# Side-chain replacements in a minibinder against a heme-degrading domain protein

The target is a heme-degrading domain-containing protein from Erysipelotrichales, possibly just one domain of it.

Target sequence: MEELLQLEKDLSFISFDHEDAYHLGQMLVDKVNTQNLKPLRIRIVLNHDIVFQYLMNGKNGEEWLNRKQKTVEMFEHSSYYIWTCQETNHQYDKYLDDDSMAICGGGFPLIVNDEIIGCCIVSGLQHDQDHQIIVDCLKELKRKKEDL

A 94-residue minibinder is modelled against it.

Starting binder sequence: SKEEEMKRIGKEIVEAMKKNPEADDFLENKPKSEGMTLDEYIDRLMELLKPYMSEKNLEKLRKFIVEDRKEFLDELRKNFPNIFYQINDFLKKH

The two are predicted to dock like this:
Amino acid sequence: MEELLQLEKDLSFISFDHEDAYHLGQMLVDKVNTQNLKPLRIRIVLNHDIVFQYLMNGKNGEEWLNRKQKTVEMFEHSSYYIWTCQETNHQYDKYLDDDSMAICGGGFPLIVNDEIIGCCIVSGLQHDQDHQIIVDCLKELKRKKEDL
Amino acid sequence: SKEEEMKRIGKEIVEAMKKNPEADDFLENKPKSEGMTLDEYIDRLMELLKPYMSEKNLEKLRKFIVEDRKEFLDELRKNFPNIFYQINDFLKKH
């Protein structure tokens, strides 16, 4: 749990705009193709606007994206961290049957200067893999932005 | 133990979903199961999993859903939360 919170801090940004979101979306698609993963649903939200959404071939519907987005927005952490809190401390029992939420990995807050301004949501793999692909791509994007 | 069997069944479902796009689609898309009775849902799920699970494990899956539902859903939530949501979304209405 402590490591997941530190990860959110480590993957924060000084700036994050719509072009960054577009590049992140492209990186996620490229990761699927290069690693021969199952297709994904991808959504990136900034200031409550969907600024990137892409459903790869074989995926339809937005429900899992909506549910993971609400989970991140309501609890203000990665949905994987929220899942670990639920499994460790049963903090979210009343939300387990809530159709509007999904307490499992694949949602990650986008943080700029210690403020959550949006989120990156992925669906299509197992929840830990959904989480990890976001983390990997955010690390790569952060490195690229720091090189500029 | 029963918990270990439940975890094994959950893992077999995950592995079947990787190999069978139709099973993956059925579990992820609520509209495909819309209007089904519990028995119809279980029968369809078992049919899609049949090439990837023994008949013994398929009958255990049925038994867990019908007789040990809460424990089975708890094990799915612990180990395979995607499967938990996909199956529980149907089961809580039935």

The target's site spans helices, strands and loops. It includes basic residues (K38, R41, K59, R67), acidic residues (E63, E87, D97, D99) and nonpolar surface (W64, W83, L96, A102, I103, C104). All structures and binding effects here are model predictions, and experiments might show otherwise.

Each mutant carries one replacement in the binder and is compared with the running best, initially the starting design.

## 1. E to M at position 28

What is the predicted effect of E to M at position 28? Negative. In the binder's second helix, E28 forms salt bridges with the target's R41 and K59, and its backbone hydrogen-bonds to W64. Methionine makes only a backbone hydrogen bond to R41. Leaving those basic residues without this acidic partner probably explains the loss.

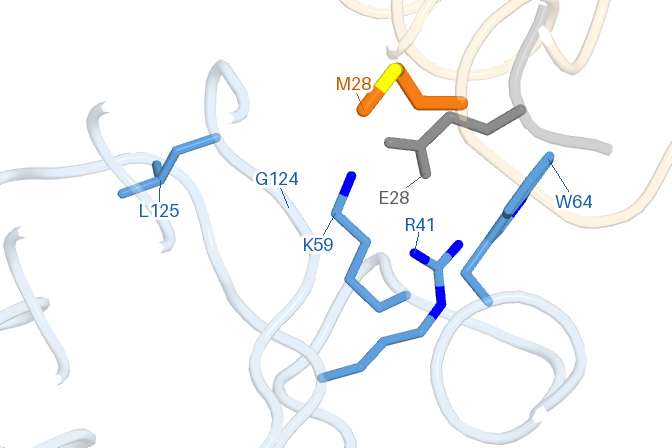
E to M at position 28 near R41, K59 and W64, with the old side chain gray, the new one orange and target residues blue. Throughout, dashed lines are the polar contacts of just the one model drawn; only those that persist from model to model count as bonds in the text.

## 2. K to G at position 78

Before ordering K to G at position 78, should we expect it to hurt binding? No, it is predicted to be essentially neutral. In the binder's fifth helix, lysine and glycine alike only graze the target's W83 and E87, so the side chain seems to contribute little. The lysine stays.

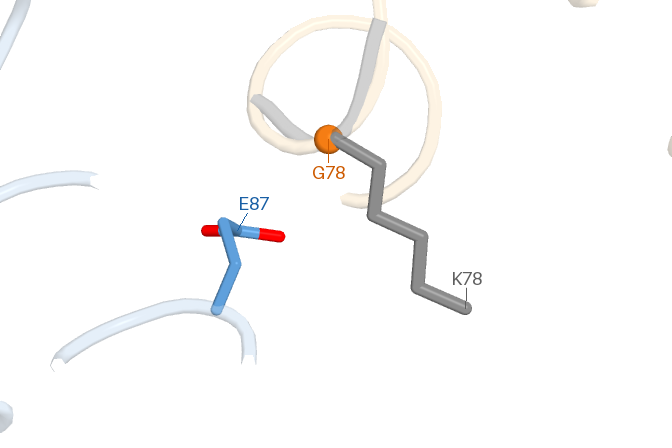
K to G at position 78, with the target's E87.

## 3. Y to Q at position 85

Is Y to Q at position 85 bad news for binding? Yes, predicted binding suffers. Y85, in the binder's sixth helix, rests against the target's W64, A102 and I103 and hydrogen-bonds to the I103 backbone. Glutamine keeps that bond but loses the packing against I103. A flat ring probably fits this nonpolar patch better than a flexible amide.

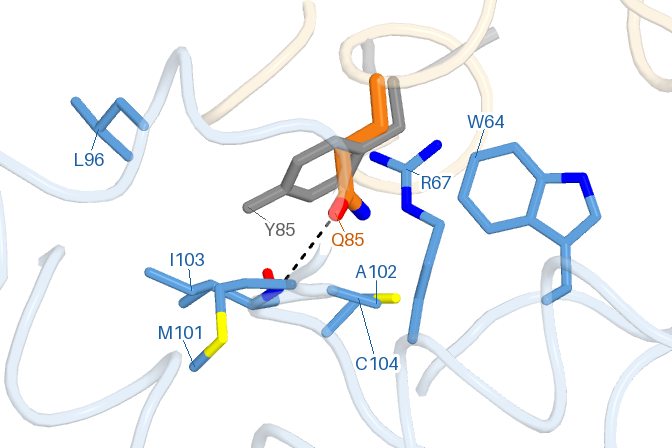
Y to Q at position 85, among the target's W64, A102, I103 and C104.

## 4. K to E at position 30

What does K to E at position 30 do to predicted binding? Very little. K30, in a binder loop, pairs with the target's E63 but lies near the positive R67. Glutamate instead faces a like charge in E63, while its backbone hydrogen-bonds to N60. The binder's E28 and N29 also gain contacts, so gains and losses may cancel. The replacement is not kept.

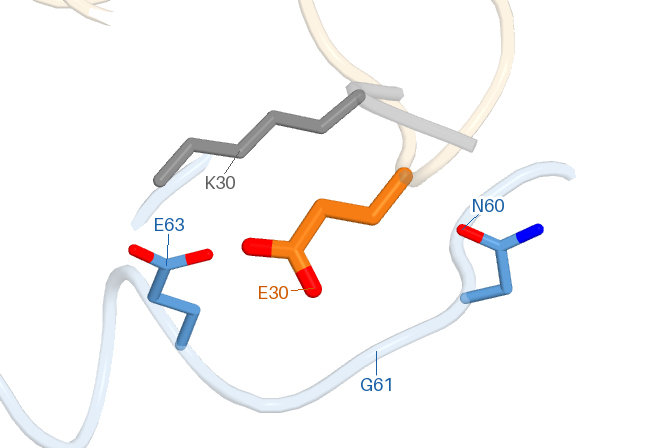
K to E at position 30 near the target's N60, G61 and E63, with the old binder laid onto the new pose.

## 5. K to I at position 78

Would K to I at position 78 hurt binding? No, the prediction is about the same. Like lysine and glycine, isoleucine merely brushes the target's W83 and E87, apparently too marginally for its nonpolar surface to matter. The running best is unchanged.

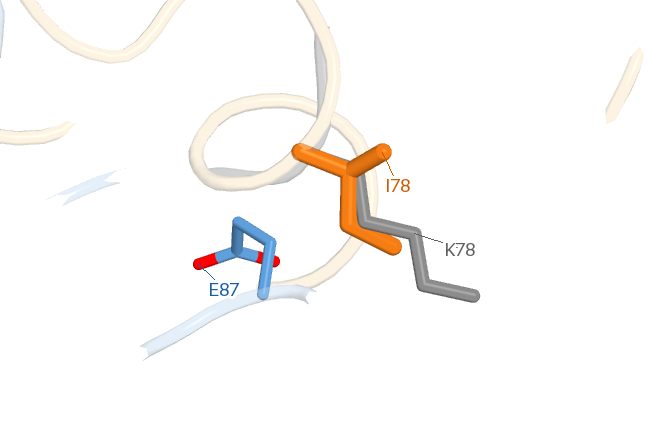
K to I at position 78, with the target's E87.

## 6. D to T at position 24

Does D to T at position 24 spell trouble? Yes, modelled binding weakens. D24, in the binder's second helix, forms salt bridges with the target's K38 and K59. Uncharged threonine makes no lasting contact, suggesting that these lysines need an acidic partner.

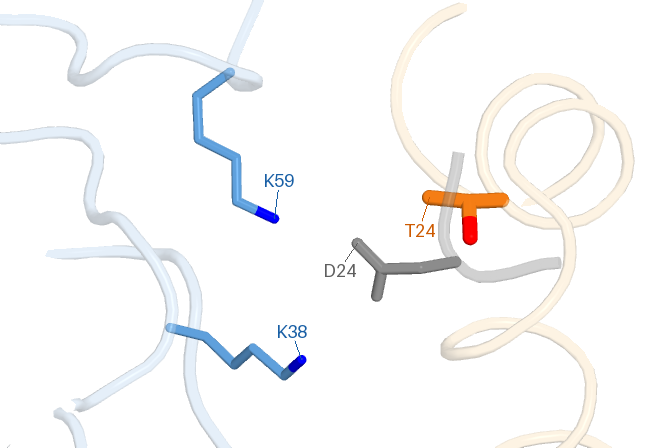
D to T at position 24, with the target's K38 and K59.

## 7. N to L at position 29

What is the expected effect of N to L at position 29? Negative. The binder's loop residue N29 lightly touches the target's N60, and leucine loses even that. Farther away, the binder's N82 stops packing against Q126. These small changes do not clearly explain the result.

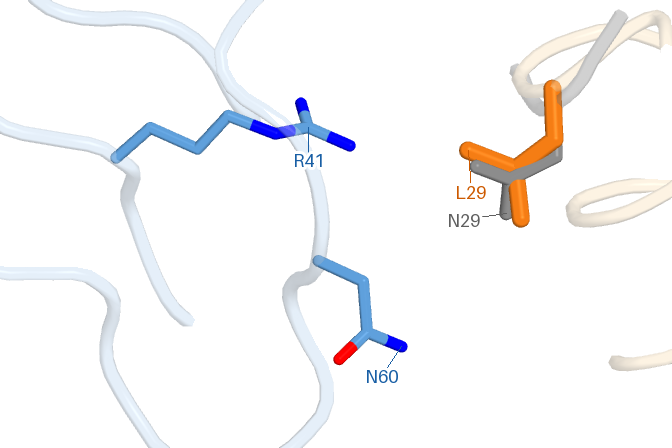
N to L at position 29, with the target's R41 and N60.

## 8. K to N at position 92

Before K to N at position 92 goes on an order sheet, does it hurt? Yes, binding is predicted to suffer. From the binder's sixth helix, K92 hydrogen-bonds to the backbone of the target's D97 and forms a salt bridge with D99. Asparagine only skims D97, probably lacking the reach and charge this acidic loop favors.

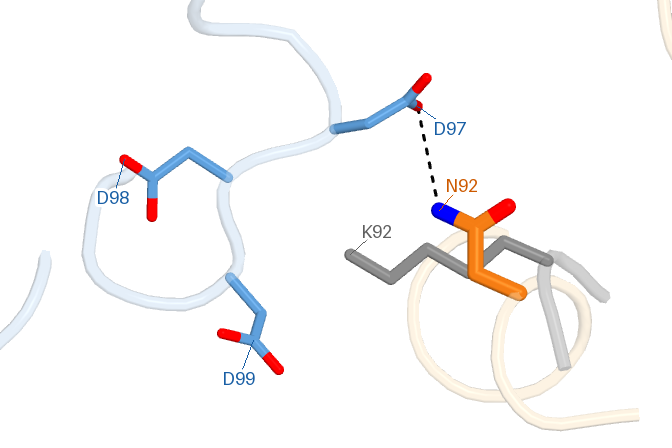
K to N at position 92, beside the target's D97, D98 and D99.

## 9. K to R at position 30

Is K to R at position 30 bad news? No, good news: predicted binding rises, and this mutant becomes the running best. Arginine gives up lysine's salt bridge with the target's E63 but is no longer close to R67. It lies against N60 and G61, and its backbone hydrogen-bonds to N60.

That bond, along with new contacts from the binder's E28 and N29, also appears in the neutral glutamate mutant. Arginine's broad guanidinium group may add useful packing, but the cause is uncertain.

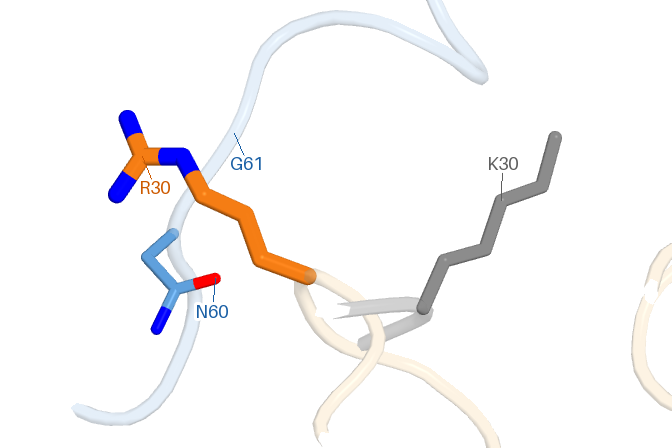
K to R at position 30 near the target's N60 and G61, with the old binder laid onto the new pose.

## 10. Y to H at position 85

What is the predicted effect of Y to H at position 85? Positive, so it joins R30 in the running best. Histidine keeps tyrosine's packing against the target's W64, A102 and I103 and the bond to the I103 backbone, and also touches C104. Given the glutamine result, a ring seems to matter, and a smaller one may fit better.

The binder's R30 also shifts to meet E63 and D99, nearing R67, while E28 and N29 lose some hydrogen bonds. The gain may therefore not be purely local.

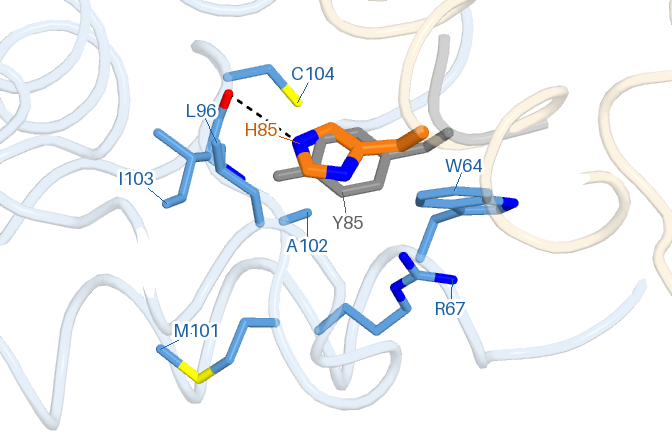
Y to H at position 85, among the target's W64, A102, I103 and C104.

## 11. K to D at position 18

Should we expect K to D at position 18 to hurt binding? No, it is predicted to help, and it is carried forward with R30 and H85. K18, in the binder's first helix, hardly meets the target's K38. Aspartate packs against that lysine and forms a salt bridge with it. Exchanging a like charge for an opposite one is the likely benefit.

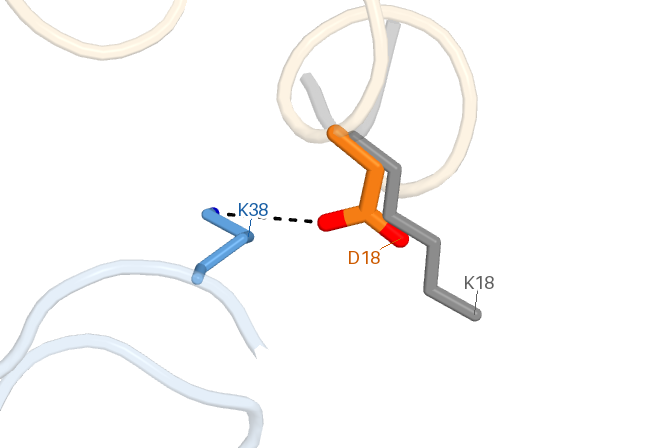
K to D at position 18, with the target's K38.

## 12. E to Q at position 28

Is E to Q at position 28 a setback? Yes, computed binding falls. Glutamine has nearly glutamate's shape but no charge, and the salt bridges to the target's R41 and K59 disappear. It gains hydrogen bonds involving R41 and G124, while the binder's R30 loses its pairing with E63. As with methionine, the missing charge appears to be the problem.

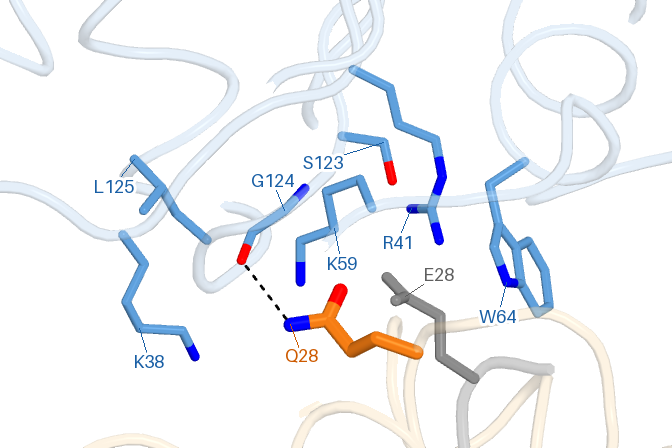
E to Q at position 28, near the target's R41, K59, W64 and G124.

## 13. E to K at position 28

What is the modelled effect of E to K at position 28? Strongly negative. Lysine puts a positive charge beside the target's R41 and K59, where glutamate forms salt bridges. The binder's D24 also loses its bridges to K38 and K59, and V14 leaves Q126. Repulsion probably unsettles this whole region, which would explain a larger loss than with the uncharged replacements.

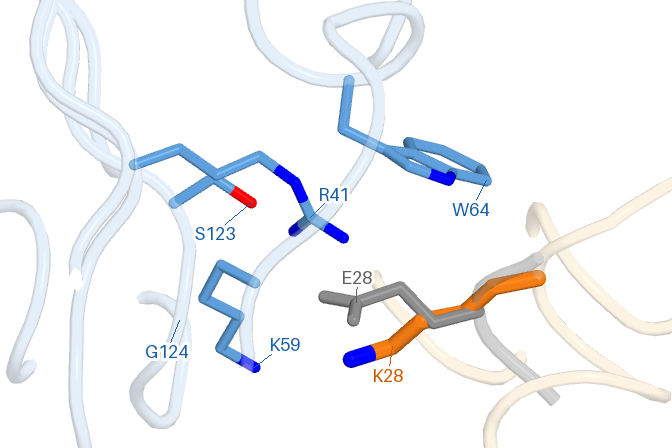
E to K at position 28, near the target's R41, K59 and W64.

## 14. D to E at position 89

Before ordering D to E at position 89, should we worry about binding? Yes, it is predicted to suffer. D89, in the binder's sixth helix, pairs with the target's R67 while lying near the acidic E63 and D99. Glutamate keeps this arrangement but presses against D99, and the binder's R30 loses its bridge to E63. The longer acid may crowd an already negative area.

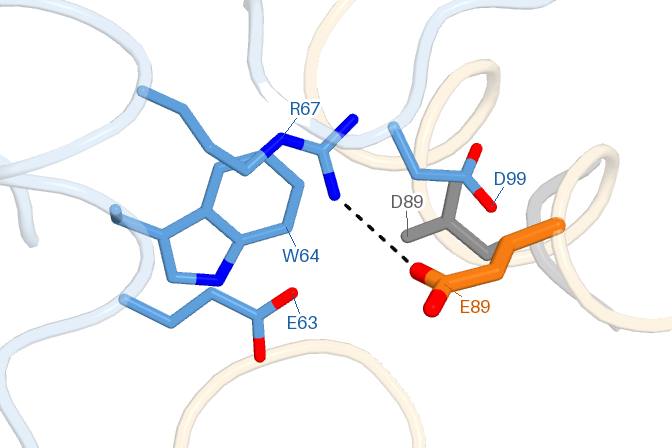
D to E at position 89, with the target's E63, R67 and D99.

## 15. K to E at position 93

Is K to E at position 93 bad news for binding? No, the prediction is neutral. Near the binder's C-terminus, K93 only brushes the target's D99, and glutamate has no persistent contact. The position seems too peripheral for charge reversal to matter, and the lysine stays.

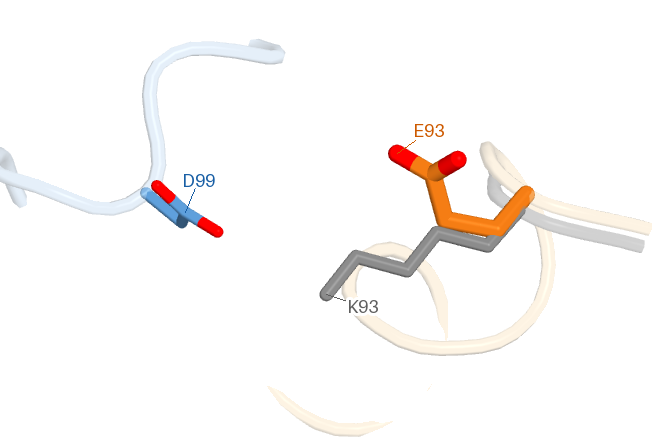
K to E at position 93, with the target's D99.

## 16. D to Y at position 89

What is the predicted effect of D to Y at position 89? Negative. Tyrosine rests against the target's D99 but gives up aspartate's salt bridge with R67. The binder's R30 loses its bridge to D99 and F84 leaves L96, although Q86 gains a hydrogen bond to R67. Both larger replacements at this position press on D99 and disturb R30, suggesting that space is limited.

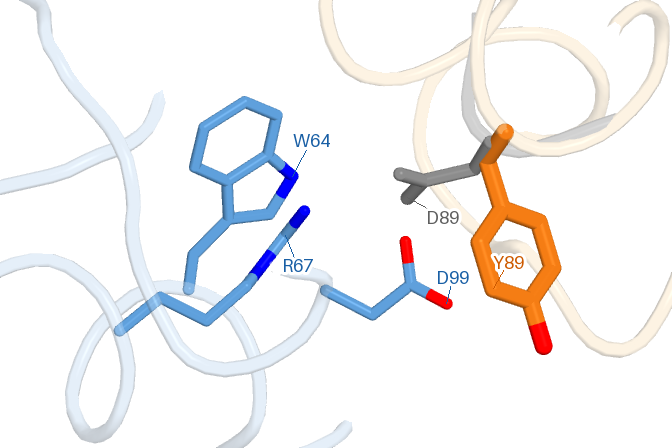
D to Y at position 89, with the target's W64, R67 and D99.

## The resulting design

The best design overall combines K to R at position 30, Y to H at position 85 and K to D at position 18. It is predicted to bind far better than the starting design, and its interface is modelled with confidence.

Final binder sequence: SKEEEMKRIGKEIVEAMDKNPEADDFLENRPKSEGMTLDEYIDRLMELLKPYMSEKNLEKLRKFIVEDRKEFLDELRKNFPNIFHQINDFLKKH

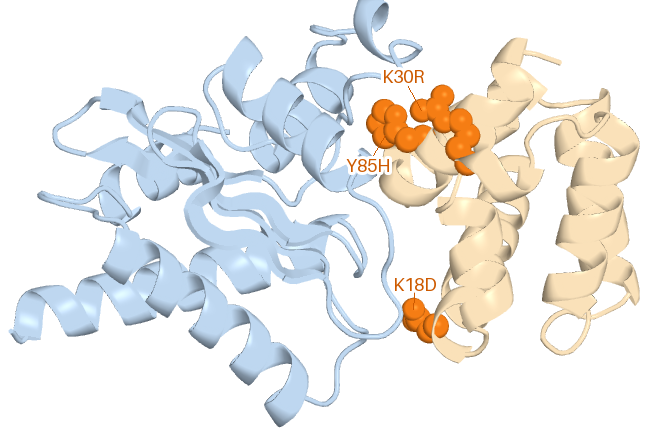
The whole final complex, with the target pale blue, the binder pale orange and the side chains that differ from the start as orange spheres.

## What this target wants from a binder

The predictions favor acids at binder positions 18, 24 and 28, facing the target's K38, R41 and K59. They also favor arginine at 30 near E63 and D99, a compact ring at 85 against W64, A102 and I103, a short acid at 89 beside R67, and a long positive side chain at 92 for D97 and D99.

The binder's R77, P81, N82 and N88 also contribute modelled contacts, though their preferences are untested. Positions 78 and 93 tolerate the replacements tried.

The predictions argue against removing the charge at 24, 28 or 92, enlarging the side chain at 89, and using glutamine at 85 or leucine at 29. Above all, they disfavor a positive charge at position 28.